Mutation trials on a nanobody against a Roseobacter ParB N-terminal domain-containing protein

The target was a ParB N-terminal domain-containing protein from an uncultured Roseobacter sp.

Target sequence, possibly a single domain: MQVDFMPLKEKFTIADVRIPLKRKKTLDPAKVEDIAYDILENGQTTPIRLRTEKGGGYILVEGYHRLEALRAIGENEVKGYLVHAQLH

Starting nanobody, numbered sequentially along the chain: QVQLVESGGGSVQAGGSLRLSCAASGYTAGIFLIAWFRQAPGKGDERVAVIRTSTGSTNYADSVKGRFTISQDNAKNTVYLQMNSLKPEDTALYYCASAGISDEGKASRNWGQGTQVTVSS

This is the structural model for those sequences.
Amino acid sequence: MQVDFMPLKEKFTIADVRIPLKRKKTLDPAKVEDIAYDILENGQTTPIRLRTEKGGGYILVEGYHRLEALRAIGENEVKGYLVHAQLH
Amino acid sequence: QVQLVESGGGSVQAGGSLRLSCAASGYTAGIFLIAWFRQAPGKGDERVAVIRTSTGSTNYADSVKGRFTISQDNAKNTVYLQMNSLKPEDTALYYCASAGISDEGKASRNWGQGTQVTVSS
């Protein structure tokens, strides 16, 4: 399933995106490295998914390795979809 | 944990060459990528060259292709930027950054303080 709903695609400041502690334990360095080089050659083609957080920031829903790859190559912004509370 | 120190900056006439060094120390085993950036006065940062330290693969900004070469010396934990055919537009603070995974498995990014390059016409 490509996208379950169609929010407006936006750019977000990477520094404003909080990564849940449980998600941080899933980091695969080799995957981050490979995605970083793919982004350098082809650009970011897959948006991440975020939701708003009480207090004004964002929480990562999907795309952890892509976010870390963008950070690794020195990007300050990421393409993403702002999603609501779980639809399913 | 990772410290990066740049050197080799200076003043040079247009058409000249400089070689920058980025020496890494501390926990370097987890680094997979080193990049050179530059910041000219009044402008945002530009990523000019990237090296994948595990394979030696490189990537360059269009503005420097054919003039700049990034390379590495694994034995010295040092990455170089050879800058040839320099133009006044290359005047900037040049700094390196590393991307890696720490010994605790966390994403890690570190920046050097930079070295000034000034190209006069």

All structures and binding changes described here were computed, and none was measured.

Trial 1 changed the binder's F to L at position 32 in CDR1 and S to D at position 54 in CDR2. F32 had rested against the target's V32, E33 and A72, and S54 had hydrogen-bonded to its E33. The pair was predicted to weaken binding greatly, and no reliable complex emerged. Aspartate may have been repelled by the negatively charged E33, though the two mutations could not be judged separately.

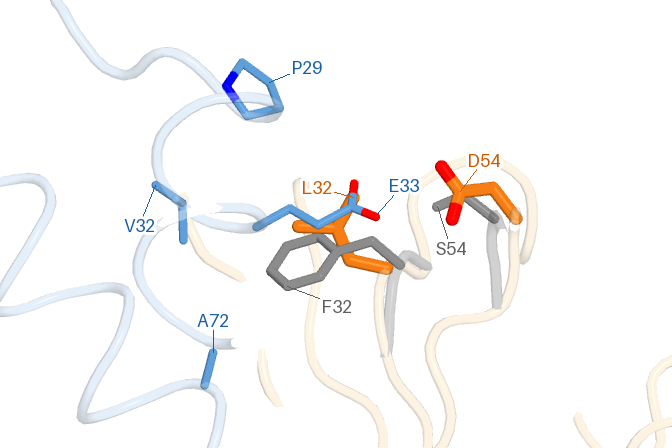
F to L at 32 and S to D at 54, overlaid on the earlier pose near target P29, V32, E33 and A72, with old side chains gray, new ones orange and target residues blue. These views use one predicted model apiece and draw its polar contacts as dashes; the description keeps to bonds found in a majority of the models.

Trial 2 combined R to I at position 52 in CDR2 with I to M at 101 and R to L at 109 in CDR3. R52 had lain against target E33 and Y37 and formed salt bridges with E33 and D34. I101 had touched target P29, and R109 had hydrogen-bonded to the target backbone at R71. The modelled interface deteriorated badly, leaving no dependable pose. Removing a positive charge from beside the acidic residues was one plausible cause.

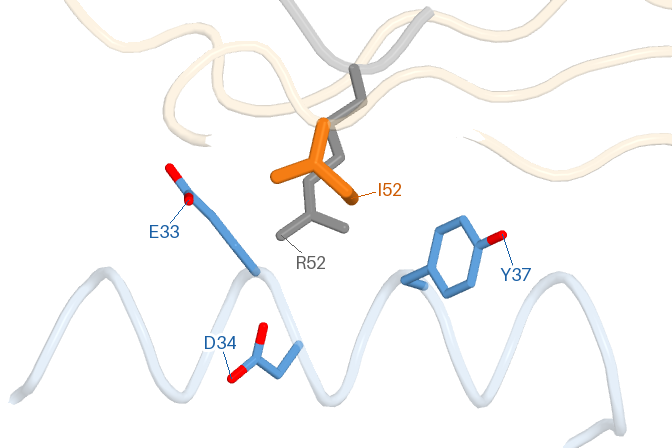
R to I at 52, with target E33, D34 and Y37.

Trial 3 changed the salt-bridging R to K at position 52, and A to G at 107 in CDR3, where alanine had only grazed target L27 and E68. The result was a large predicted gain, and this became the best design so far. Lysine kept the arginine's contacts, and the backbone of G107 hydrogen-bonded to target E68. The binder's A99 reached target I73, while its R47 and V50 lost some contacts. Shedding a side chain may have let CDR3 settle against the helix bearing E68, but either mutation could have driven the gain.

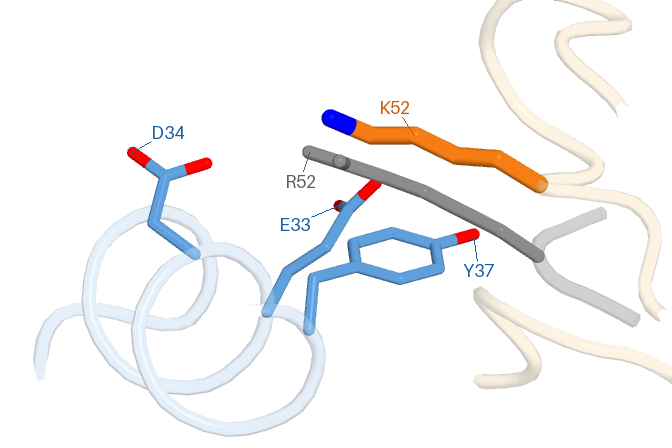
R to K at 52, with target E33, D34 and Y37.

Trial 4 tried K to N at position 52 and I to W at 101. The lysine had paired with target E33 and D34, and the isoleucine now sat against target L27 and V32. This variant was expected to be a far weaker binder and could not be placed with confidence. Asparagine cannot form a salt bridge, and tryptophan may have been too large for the hydrophobic patch.

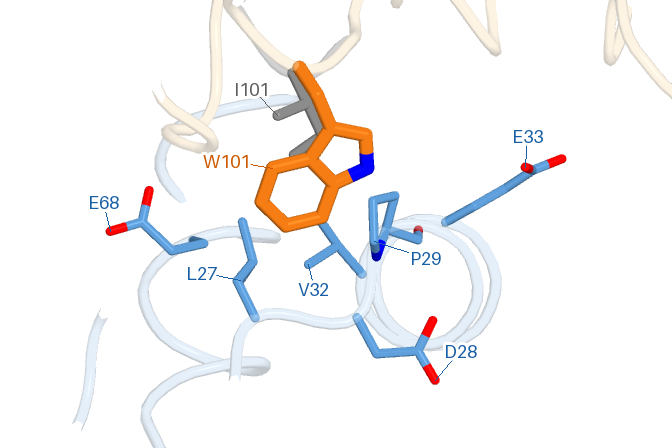
I to W at 101, overlaid on the earlier pose near target L27, D28, P29, V32, E33 and E68.

Trial 5 made F to I at position 32 and K to G at 106 in CDR3. F32 had covered target V32, E33, A36 and A72, while K106 had leaned on the similarly charged target R71. A large predicted loss followed, with no trustworthy pose. Isoleucine branches close to the backbone and may have fitted poorly, or glycine may have loosened CDR3.

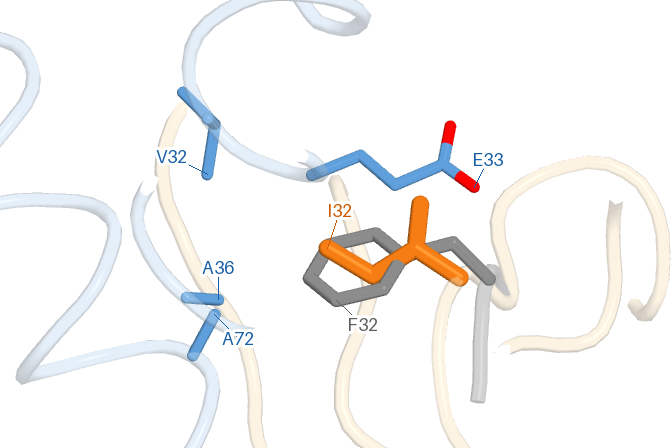
F to I at 32, with target V32, E33, A36 and A72.

Trial 6 changed T to V at position 53 in CDR2 and A to S at 99 in CDR3. T53 had brushed target Y37, and A99 had rested on target A72 and I73. The modelled interface improved, and both mutations were carried forward. S99 stayed against A72 and hydrogen-bonded to its backbone, V53 made no lasting contact, and the binder's V50 met Y37. The small hydroxyl reaching an exposed backbone at the end of a helix was the likelier explanation, although it was not tested alone.

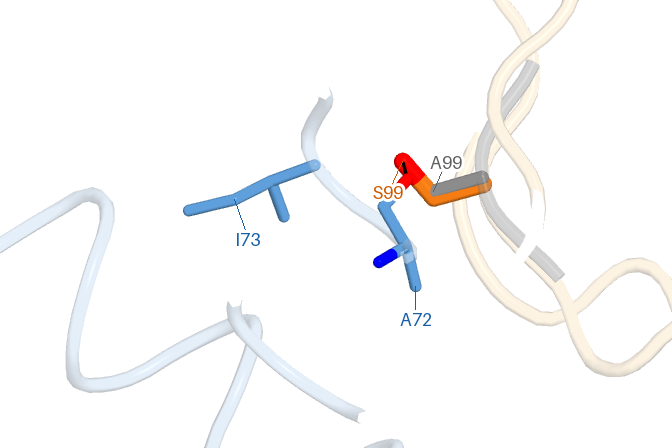
A to S at 99, with target A72 and I73.

Trial 7 introduced V to L at position 53, which had no regular partner, and G to Q at 105 in CDR3, which had skimmed target L27 and Y64. Predicted binding was essentially unchanged, so the trial 6 design stayed. Neither new side chain added a contact, suggesting that both sat at the margin of the interface.

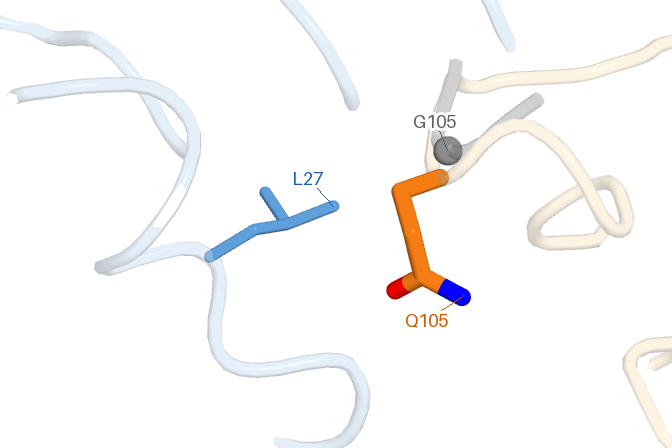
G to Q at 105, with target L27.

Trial 8 combined K to N at position 52, G to M at 105 and R to H at 109. K52 had paired with target D34, G105 had made only glancing contact, and R109 had lain along target I73 and G74, hydrogen-bonding to the I73 backbone. Binding was predicted to weaken sharply. M105 reached target L27 and Y64, and H109 found backbone hydrogen bonds at target A72 and G74. However, N52 lost its hold on the target, and the binder's S54 lost its bond to E33. The CDR3 contacts apparently could not compensate for CDR2 letting go.

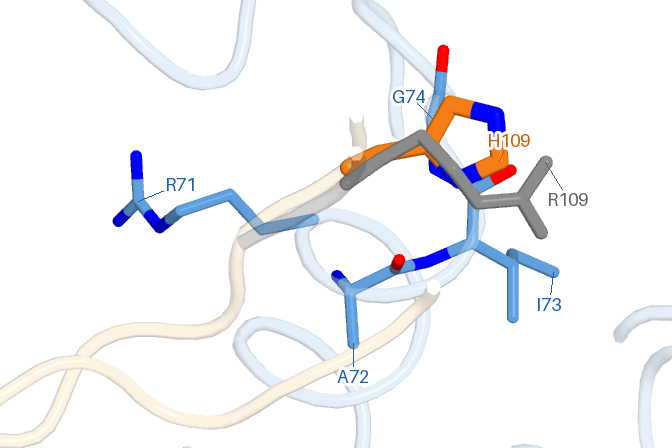
R to H at 109, with target R71, A72, I73 and G74.

Trial 9 changed N to S at position 59, S to L at 99 and I to S at 101. N59 in CDR2 had hydrogen-bonded to target E41, S99 had bonded to the target's A72 backbone, and I101 had covered target L27, P29 and V32. The modelled interface deteriorated severely and no credible pose remained. Each mutation plausibly undid a chemical match, by shortening a polar side chain, removing a hydroxyl or putting a polar group on a hydrophobic patch.

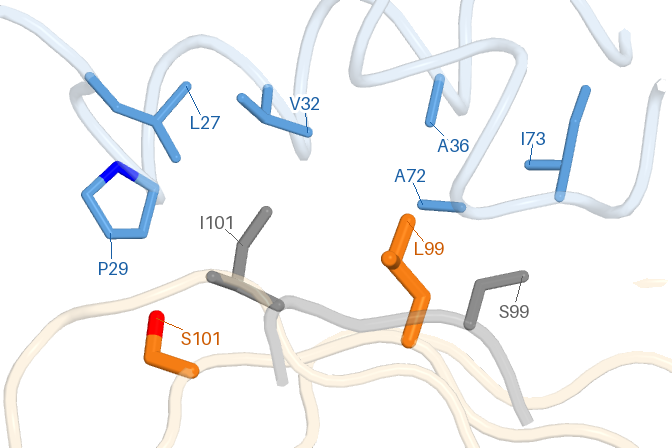
S to L at 99 and I to S at 101, with target L27, P29, V32, A36, A72 and I73.

Trial 10 made F to R at position 32, which had faced target V32, E33, A36 and A72, and G to K at the lightly engaged position 105. The predicted loss was large, and the complex could not be modelled reliably. Despite the nearby E33, the surface under F32 was mostly nonpolar and probably suited a charged side chain poorly.

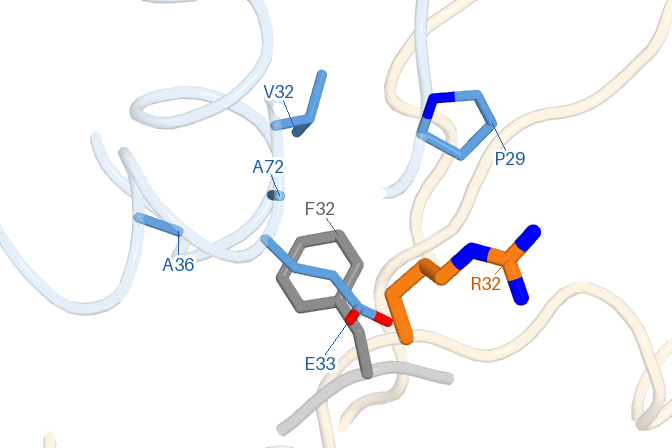
F to R at 32, with target P29, V32, E33, A36 and A72.

Trial 11 tried V to I at position 50 in CDR2, V to R at 53 and G to Y at 107. V50 had touched target Y37 and L40, V53 had been free, and G107 had bonded to target E68. The variant was expected to bind much more weakly. I50 traded Y37 for target I73, R53 only grazed Y37, and Y107 exchanged the E68 bond for one to the target's A72 backbone. The binder's F32 and I101 both left target V32, suggesting that the added bulk displaced the loops.

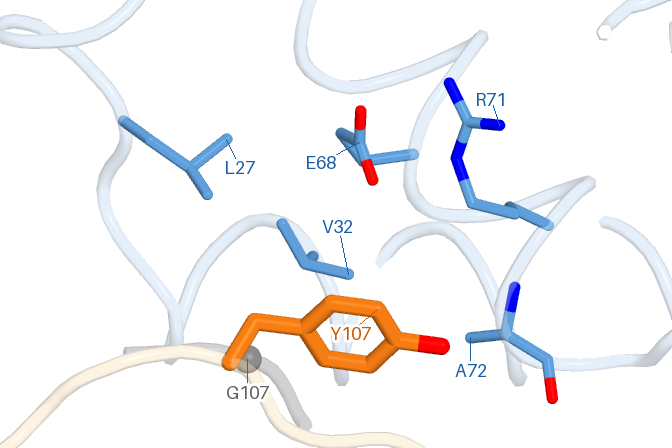
G to Y at 107, with the old binder overlaid on the new pose, near target L27, V32, E68, R71 and A72.

Trial 12 changed G to E at position 105, K to G at 106 and G to A at 107. These residues had respectively skimmed target L27 and Y64, leaned on R71 and bonded to E68. Together the mutations were predicted to weaken binding. E105 found no stable partner and G106 left R71, while A107 kept the E68 bond and pressed against target E68, R71 and A72. Elsewhere, contacts with target V32 and Y37 were lost, and the binder's R47 gained a salt bridge to E75. Even a methyl group at 107 may have shifted the fit, but the cause was not isolated.

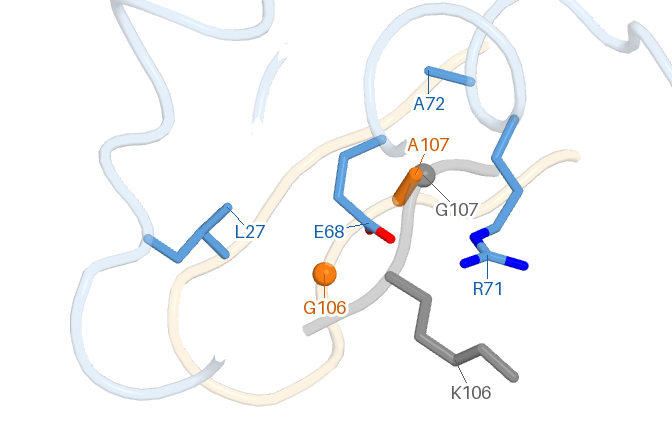
G to A at 107 and K to G at 106, with target L27, E68, R71 and A72.

Trial 13 introduced K to F at position 52, G to F at 100 and I to Y at 101. K52 had paired with target D34, G100 had brushed target A72, and I101 had covered target L27, P29 and V32. The outcome was a steep predicted loss, and the nanobody shifted on the target. F52 spread over target E33, A36, Y37 and L40, Y101 kept the isoleucine's partners, and F100 found none. The extra aromatic packing seemingly did not make up for the lost salt bridge and altered pose.

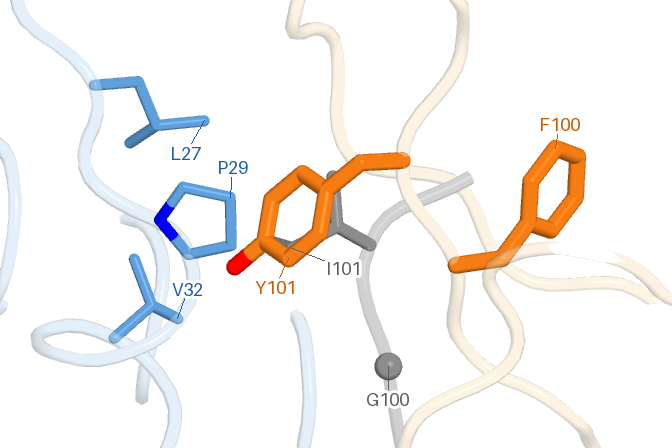
I to Y at 101 and G to F at 100, with target L27, P29 and V32.

Trial 14 combined F to L at position 32, G to T at 100 and K to T at 106. F32 had rested on target V32, E33, A36 and A72, G100 had scarcely reached A72, and K106 had sat beside target R71. This variant was expected to be a stronger binder and became the best design so far. L32 kept only V32 and E33, T100 remained peripheral, and the binder's G105 gained a backbone hydrogen bond to target Y64. T106 still touched R71 without bringing a like charge, a plausible source of the gain. Leucine's acceptance at 32 also pointed to the aspartate as the problem in trial 1.

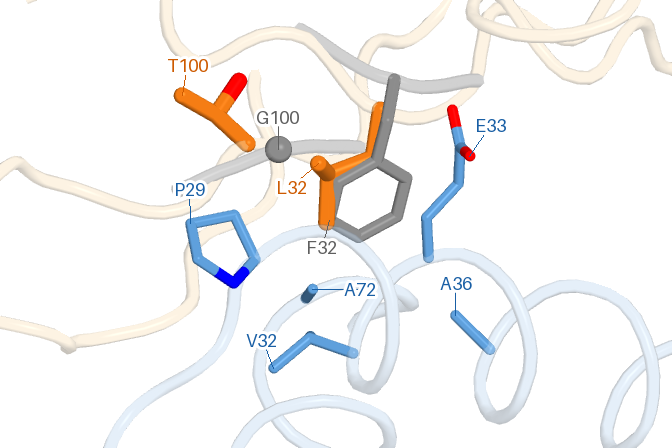
F to L at 32 and G to T at 100, with target P29, V32, E33, A36 and A72.

Trial 15 changed S to P at position 57 in CDR2, which had touched target Y37, and G to V at 107, which had bonded to target E68. The modelled interface deteriorated greatly. Both contacts survived, and V107 added packing against target E68, R71 and A72, but the binder's L33 moved from target A36 and Y37 to A72. Valine may have pushed the nanobody out of position, or proline may have strained CDR2.

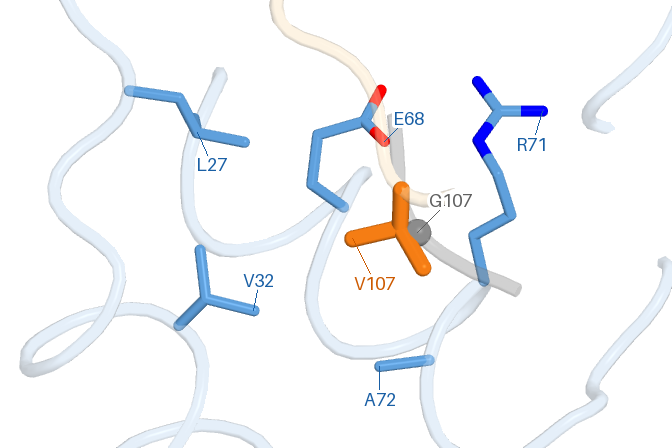
G to V at 107, with target L27, V32, E68, R71 and A72.

Trial 16 made L to F at position 32 and S to D at 54. L32 had lain on target V32 and E33, and S54 had hydrogen-bonded to E33 through both side chain and backbone. The pair gave a predicted loss. F32 reached target A36 and A72 but left V32, and the binder's G105 lost its bond to Y64. D54 lost the serine's bonds and placed a negative charge beside E33. Aspartate had now accompanied a loss with either residue at 32, which supported repulsion as a cause.

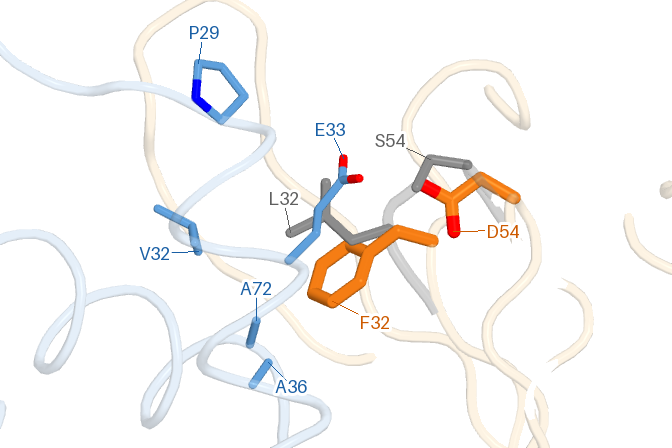
L to F at 32 and S to D at 54, with target P29, V32, E33, A36 and A72.

Trial 17 changed G to W at position 105 and G to Y at 107, whose backbones had bonded to target Y64 and E68 respectively. Binding was predicted to weaken drastically, and no convincing pose was found. The large rings probably left CDR3 too little room to lie against the helix.

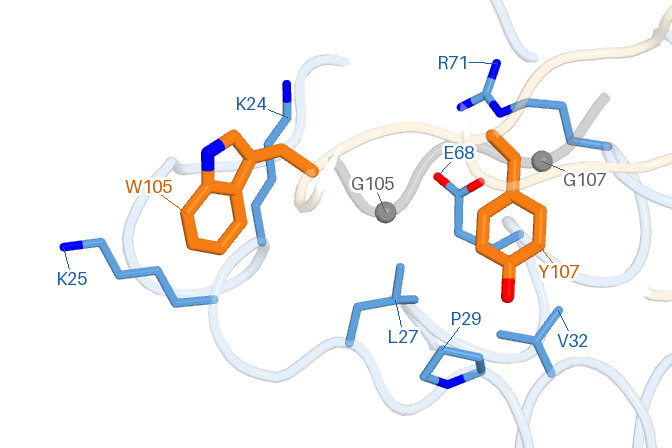
G to Y at 107 and G to W at 105, with target K24, K25, L27, P29, V32, E68 and R71.

The best design overall came from trial 14 and was expected to be a far stronger binder than the start, with a confidently modelled interface. It carried F to L at 32, R to K at 52, T to V at 53, A to S at 99, G to T at 100, K to T at 106 and A to G at 107.

Final sequence: QVQLVESGGGSVQAGGSLRLSCAASGYTAGILLIAWFRQAPGKGDERVAVIKVSTGSTNYADSVKGRFTISQDNAKNTVYLQMNSLKPEDTALYYCASSTISDEGTGSRNWGQGTQVTVSS

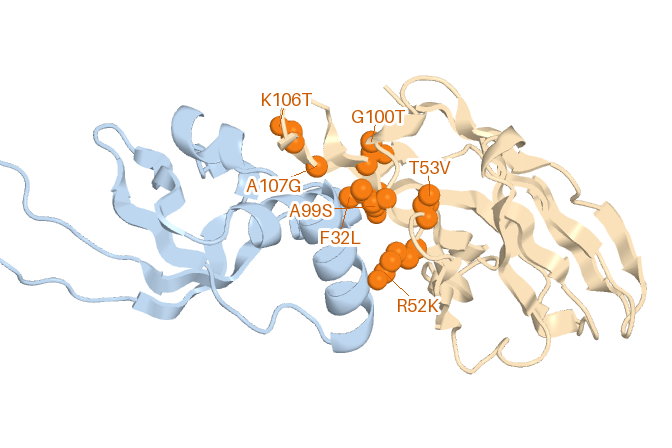
The whole final complex, with the target pale blue, the binder pale orange and side chains that differ from the start as orange spheres.

Along the target helix bearing E33, D34, Y37 and E41, the predictions favored a positive charge at binder position 52 and neutral hydrogen-bonding residues at 54 and 59, with L33, V50 and S57 against Y37 and framework R47 against L40. Around target L27, P29 and V32, they favored medium-sized hydrophobic side chains, namely leucine at binder position 32 and isoleucine at 101. From target Y64 to G74, they favored a close CDR3 approach, with serine at 99, uncharged threonine at 106, arginine at 109 and glycines at 105 and 107 bonding through their backbones.

Because mutations always came in groups, these preferences remained inferences. The predictions argued against removing the charge at binder position 52, placing an acid at 54, putting isoleucine or arginine at 32, and adding bulk at 101 or especially 107, where every replacement of glycine accompanied a predicted loss.